# Editing a minibinder against a Trm112 family protein

The target is a Trm112 family protein from Actinomycetes.

Target sequence: MVVGLDPQLMEILACPCPQHGKLSSGTAANPEADALTCATCGRSFPVVDGIPVLLLTEALPGTGPEPDQVDGGPGRRREPGSG

Starting binder: SFKEAIALLKKEFPEPYDKKLIDLLEKQEDPAKAQKMFVQILAVLVMLRANKGDKKKAAKAWKKAAAEAKKNLSSPEALEMLDKSTKRMEKILS

The predicted pose of the binder on its target:
Amino acid sequence: MVVGLDPQLMEILACPCPQHGKLSSGTAANPEADALTCATCGRSFPVVDGIPVLLLTEALPGTGPEPDQVDGGPGRRREPGSG
Amino acid sequence: SFKEAIALLKKEFPEPYDKKLIDLLEKQEDPAKAQKMFVQILAVLVMLRANKGDKKKAAKAWKKAAAEAKKNLSSPEALEMLDKSTKRMEKILS
Repeated sequence: MVVGLDPQLMEILACPCPQHGKLSSGTAANPEADALTCATCGRSFPVVDGIPVLLLTEALPGTGPEPDQVDGGPGRRREPGSG
Repeated sequence: SFKEAIALLKKEFPEPYDKKLIDLLEKQEDPAKAQKMFVQILAVLVMLRANKGDKKKAAKAWKKAAAEAKKNLSSPEALEMLDKSTKRMEKILS
């Protein structure tokens, strides 16, 4: 459970990904993590000092879409998520 | 006043999604909760601008709105959140 985030705010918050997916608390690996995870793109964003860090560049490592699903040319990866 | 801080947010963040967030903020009846949510929503609004490649404008908007908020917030928790968030925003948006 993410501390300090009102459920009504959570309902309005959308992932900054192109699909603007719905955010859920925690990560796939840890439902109790202070993070929000996009149901559509899979990116997890940290919640620091009660602030959801909803920046694409700040998504937690290893989360998010497969590299060829990001805003890039076909077949070339832009995100470091493959490792 | 707190309402003046909200008015600044509406002026700086006029897009439909921005207004949706600000509407939720205006519905909060508990002053301490509303002030905390103000800081949270301000941060989200600034980050949305940064995601579109407008980091410079996002940083300016943060600085302007945070300065106004500092004058109008009274909750120690909200003020501490604002201070910590200012340091983080300056780093992230640099």

Nothing here has been tested at the bench: structures and binding effects alike are a model's predictions.

## K to R at position 20, E to D at 29, L to N at 48

The binder's K20, in helix 2, rests against target I12, while E29 (loop) and L48 (helix 3) make no lasting contact. This mutant scores above the start and becomes the current lead. R20 still meets I12, and binder Y17 trades a backbone hydrogen bond with I12 for packing against target L13 and A14. That fit may help, but no single edit can be credited.

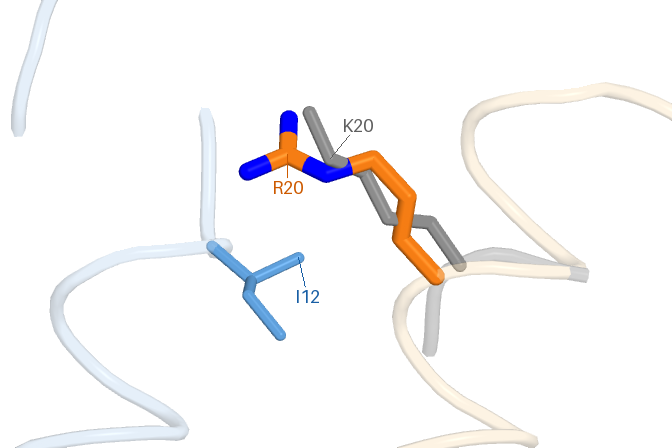
K to R at position 20 beside target I12, with the old side chain gray, the new one orange and target residues blue. Dashes in these pictures mark polar contacts in a single prediction; the text goes by what most predictions agree on, which may be fewer bonds.

## Q to V at position 40, S to I at 85, R to I at 88

Q40, in helix 3, hydrogen-bonds to the backbone of target G4 and G50 and touches L9 and I51. In helix 5, S85 grazes target I51, and R88 contacts V48 and forms a salt bridge with D49. The predicted effect is negative. All three new residues make hydrophobic contacts, but those polar bonds disappear, along with packing by binder I41, A43 and M81. The added grease probably cannot replace them.

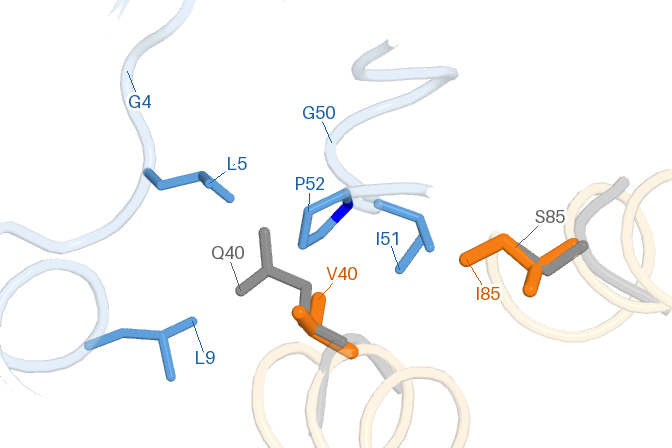
Q to V at position 40 and S to I at 85, near target G4, G50 and I51.

## I to F at position 41

I41, in helix 3, lies against target L9. With phenylalanine, the design is expected to be a much weaker binder. F41 still reaches L9, but binder Q40 loses that contact and Y17 loses target A14, suggesting that the ring crowds a snug site.

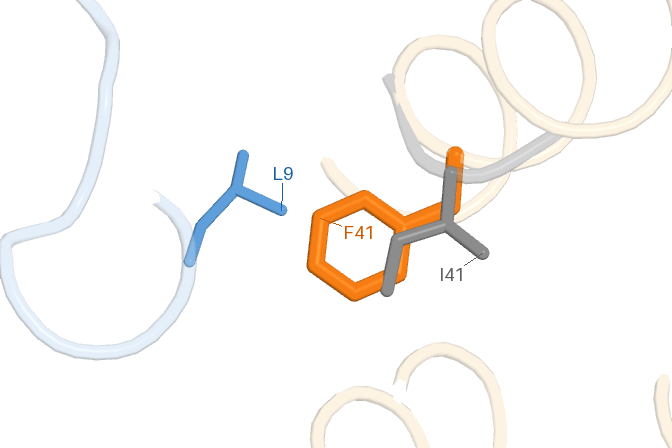
I to F at position 41 with target L9.

## L to S at position 93

L93, at the end of helix 5, only brushes target L55. The mutant scores below the current lead. Serine has no stable target contact, and binder Q40 loses target I51, although K84 gains a salt bridge to target D49. The leucine may help seat this helix.

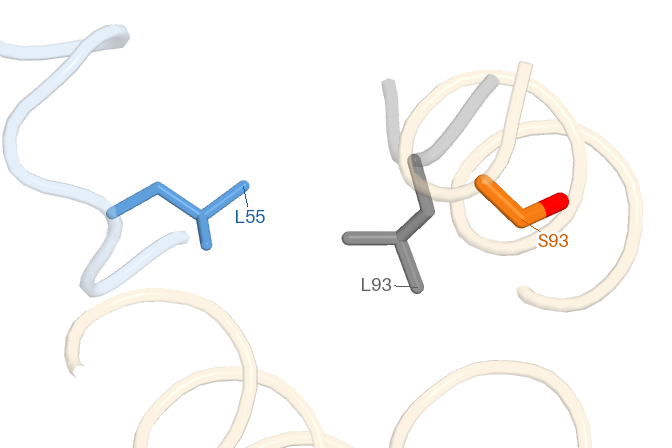
L to S at position 93 with target L55.

## K to V at position 33

K33, in helix 3, forms a salt bridge with target D6. Predicted binding is about unchanged, so the current lead stays. Valine makes no lasting contact, which suggests that the bridge contributes little.

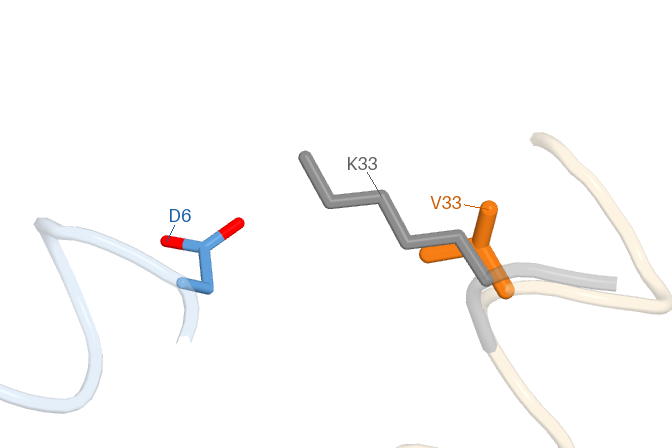
K to V at position 33 with target D6.

## R to F at position 20, M to L at 37, R to A at 88

R20 touches target I12, M37 (helix 3) touches D6, and R88 engages V48 and D49. Here the predicted effect is negative. F20 only skims I12, L37 only skims target L9, and A88 loses both partners. Binder K33 and I41 also lose contacts, so the cost may be shared among several sites.

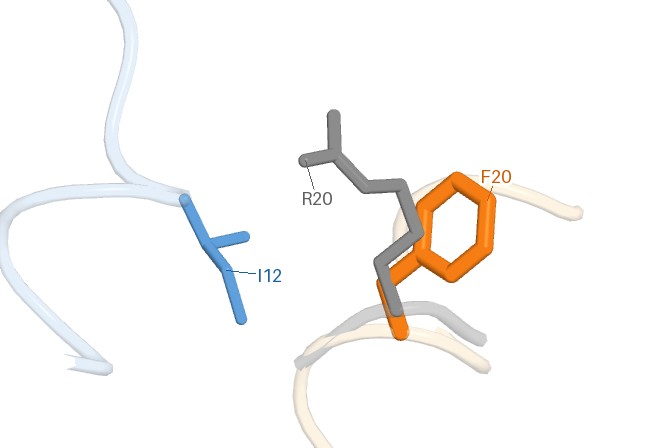
R to F at position 20 with target I12.

## Y to R at position 17, L to V at 21, M to A at 37

Y17, in helix 2, covers target I12, L13 and A14 and hydrogen-bonds to the A14 backbone. Nearby L21 meets I12, and M37 meets target D6. This combination scores far below the current lead. V21 keeps I12, but R17 merely grazes target H20, and A37 loses contact. Stripping the ring from a hydrophobic patch is a plausible cause, though the edits are not separated.

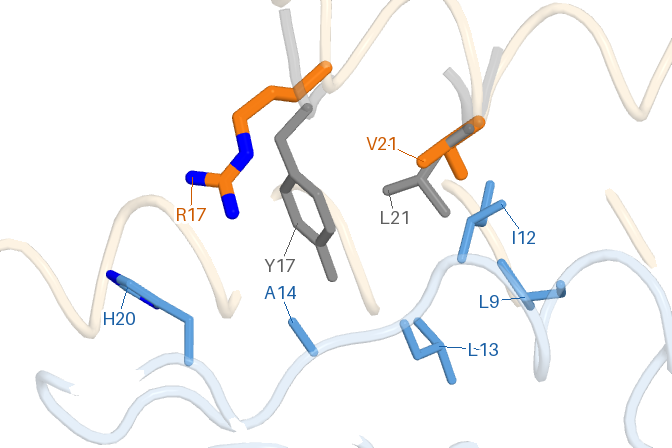
Y to R at position 17 and L to V at 21, near target I12, L13, A14 and H20.

## L to N at position 24, M to V at 47, S to L at 85

L24, in helix 2, sits against target Q8, L9 and I12. M47, in helix 3, spans target V53, L54 and L55, and S85 grazes I51. The result is expected to be a far weaker binder. N24 keeps its neighbors but brings a polar amide to a greasy surface, and the shorter V47 loses V53. L85 reaches I51 while binder Q40 and A43 lose it, possibly through crowding.

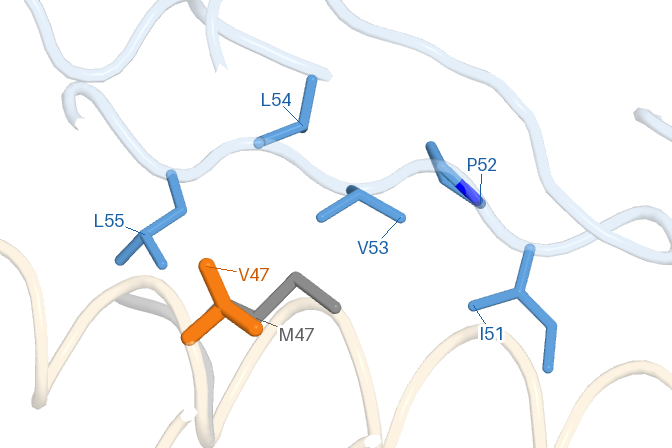
M to V at position 47 along target residues I51 to L55.

## I to L at position 92

I92, in helix 5, contacts target L55 and E58. The predicted effect is positive, and this mutant becomes the current lead. Leucine has the same partners, so the contacts do not explain the gain. Its shape or greater helix preference might.

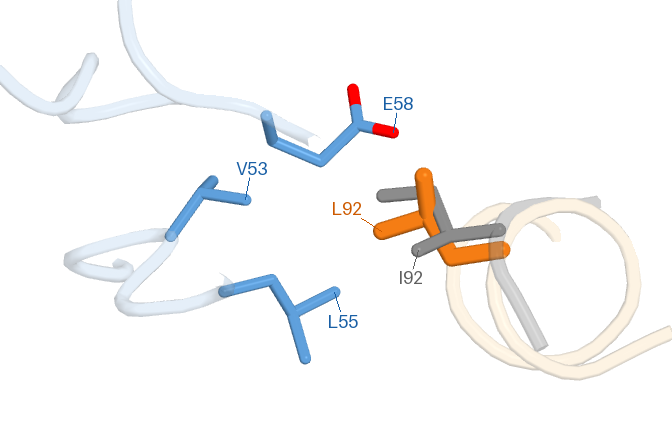
I to L at position 92 with target V53, L55 and E58.

## E to A at position 4

The binder's E4, in helix 1, has no steady partner on the target. The mutant scores about level with the current lead and is not kept. Alanine makes no contact either, consistent with a position outside the interface.

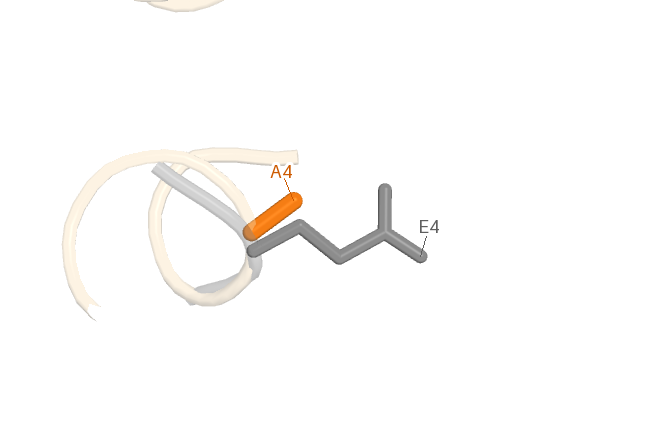
E to A at position 4, with no target residue close enough to draw.

## Y to M at position 17

Y17 provides packing against target I12, L13 and A14, plus a backbone hydrogen bond. With methionine, the design is expected to be a weaker binder. M17 holds none of these contacts. Hydrophobicity alone seems insufficient, and the broad ring and its hydrogen bond probably matter.

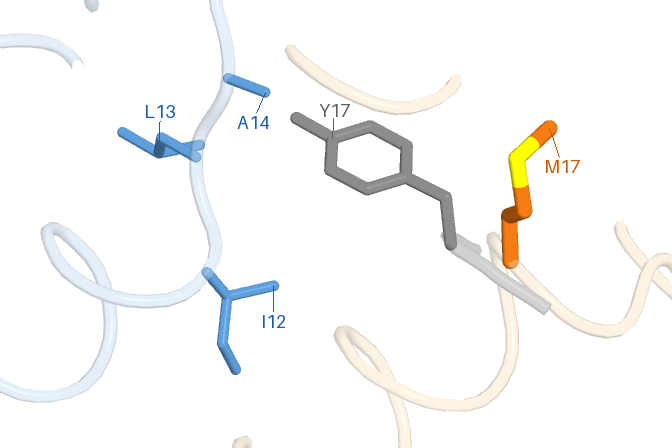
Y to M at position 17 with target I12, L13 and A14.

## E to A at position 4, K to R at 70, E to A at 80

These binder residues, in helices 1, 4 and 5, have no lasting target contacts. The predicted effect is neutral, and the edits are dropped. The replacements also stay clear of the target, which likely explains the tolerance.

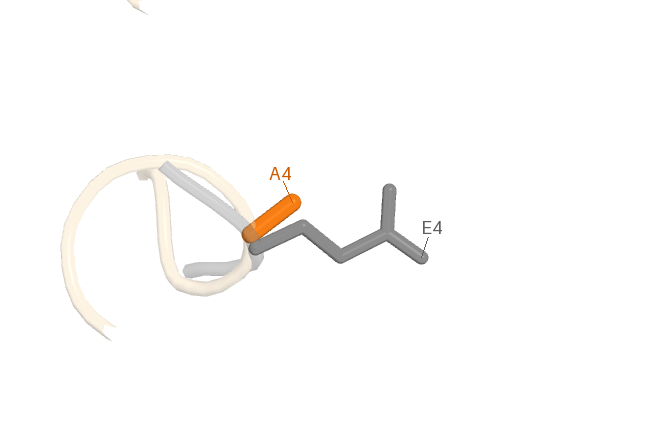
E to A at position 4, shown without target residues because none is nearby.

## L to S at position 21, M to L at 47, S to D at 85

L21 meets target I12, M47 covers V53 through L55, and S85 lightly touches I51. This mutant scores far below the current lead. L47 retains all three partners, but S21 hardly reaches I12, and binder Y17 loses I12 and A14. D85 also puts a charge against hydrophobic I51. Either a loosened helix 2 or that charge could be costly.

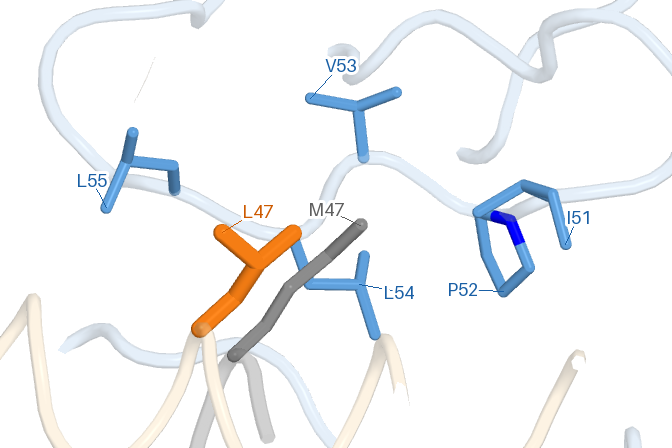
M to L at position 47 beside target V53, L54 and L55.

## K to Q at position 11

The binder's K11, in helix 1, makes no stable target contact. Expected binding hardly moves, and the current lead stands. Glutamine finds no partner either, so this charge appears dispensable.

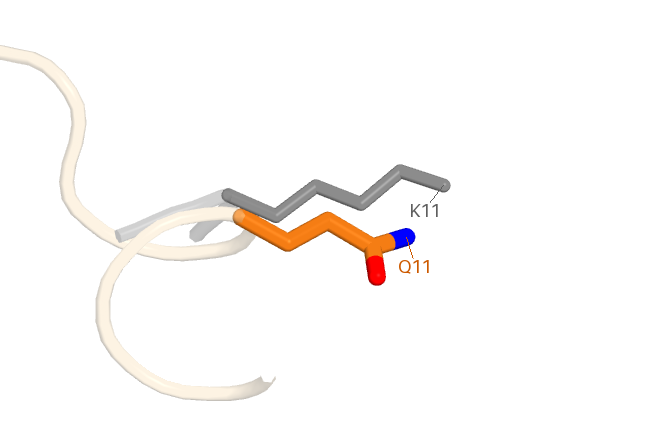
K to Q at position 11, with no target residue in drawing range.

## L to M at position 21, A to K at 50, R to Q at 88

L21 touches target I12, A50 (helix 3) brushes L55, and R88 engages V48 and D49. Together the edits have a negative predicted effect. M21 adds target L9, K50 leans against L55, and Q88 keeps V48 without the salt bridge. Lysine may suit that hydrophobic spot poorly, but its role is not isolated.

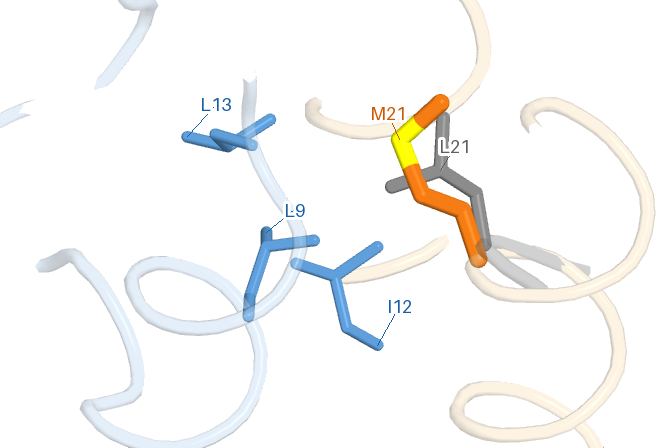
L to M at position 21 with target L9, I12 and L13.

## R to M at position 88

R88 lies against target V48 and pairs with D49. The mutant scores about the same as the current lead and is not adopted. Methionine contacts target V48, I51 and V53, while binder K84 takes over the bridge to D49. These gains may offset the loss of arginine.

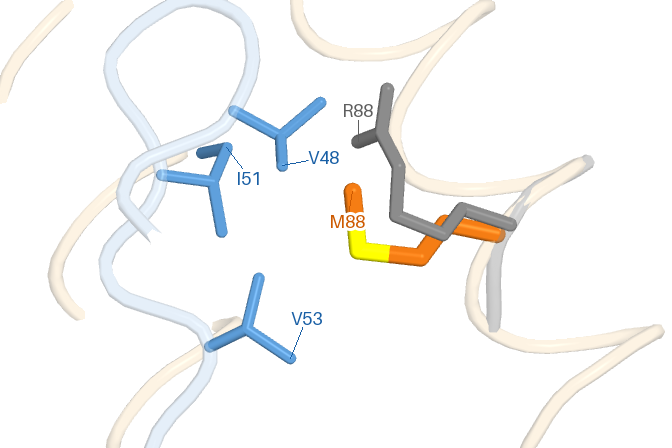
R to M at position 88 with target V48, I51 and V53, the old binder overlaid on the new pose.

## K to F at position 33

K33 pairs with the charge of target D6. The predicted effect is negligible, so lysine stays. Phenylalanine rests against D6 without a salt bridge, and, as with valine, little seems to depend on that bond.

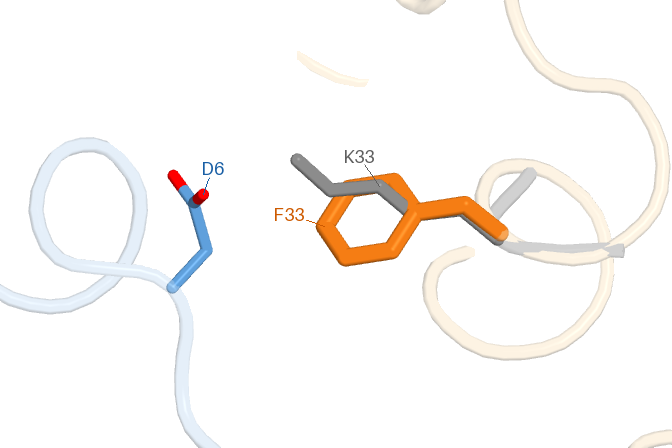
K to F at position 33 with target D6.

## L to G at position 24, K to E at 33, M to A at 37

L24 covers target Q8, L9 and I12, while K33 and M37 both contact D6. The mutant is expected to be a much weaker binder. G24 scarcely reaches I12, and E33 and A37 lose contact. Glycine likely leaves a gap and destabilizes the helix, and glutamate may repel D6.

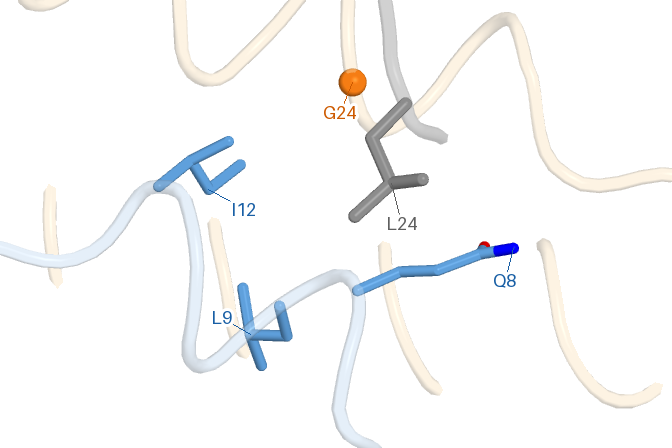
L to G at position 24 with target Q8, L9 and I12.

## What the predictions favor

The best design scores above the start and has a confidently predicted interface. It carries K to R at position 20, E to D at 29, L to N at 48 and I to L at 92.

Final binder: SFKEAIALLKKEFPEPYDKRLIDLLEKQDDPAKAQKMFVQILAVLVMNRANKGDKKKAAKAWKKAAAEAKKNLSSPEALEMLDKSTKRMEKLLS

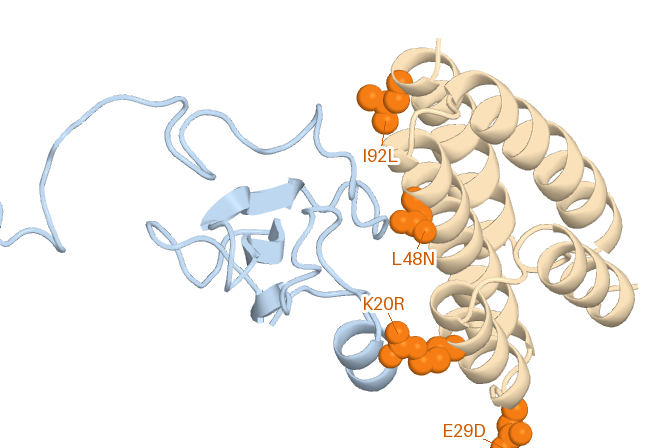
The final complex, with the target pale blue, the binder pale orange and changed side chains as orange spheres.

The predictions favor close hydrophobic cover of two target regions. Over target L9 to A14, the binder does best with tyrosine at 17 and isoleucine at 41. Leucines at 21 and 24 also look suitable, though they were changed only in combinations. Along target I51 to L55, the favored design uses M47 and leucines at 92 and 93. Binder V44, never edited, spans both regions, while the amides of Q40 and N51 hydrogen-bond to the target backbone.

Individual salt bridges seem less important: position 33 tolerates valine or phenylalanine, and 88 tolerates methionine. The models argue against a bulky ring at 41, losing the ring at 17, and small or polar replacements for the leucines that meet the target.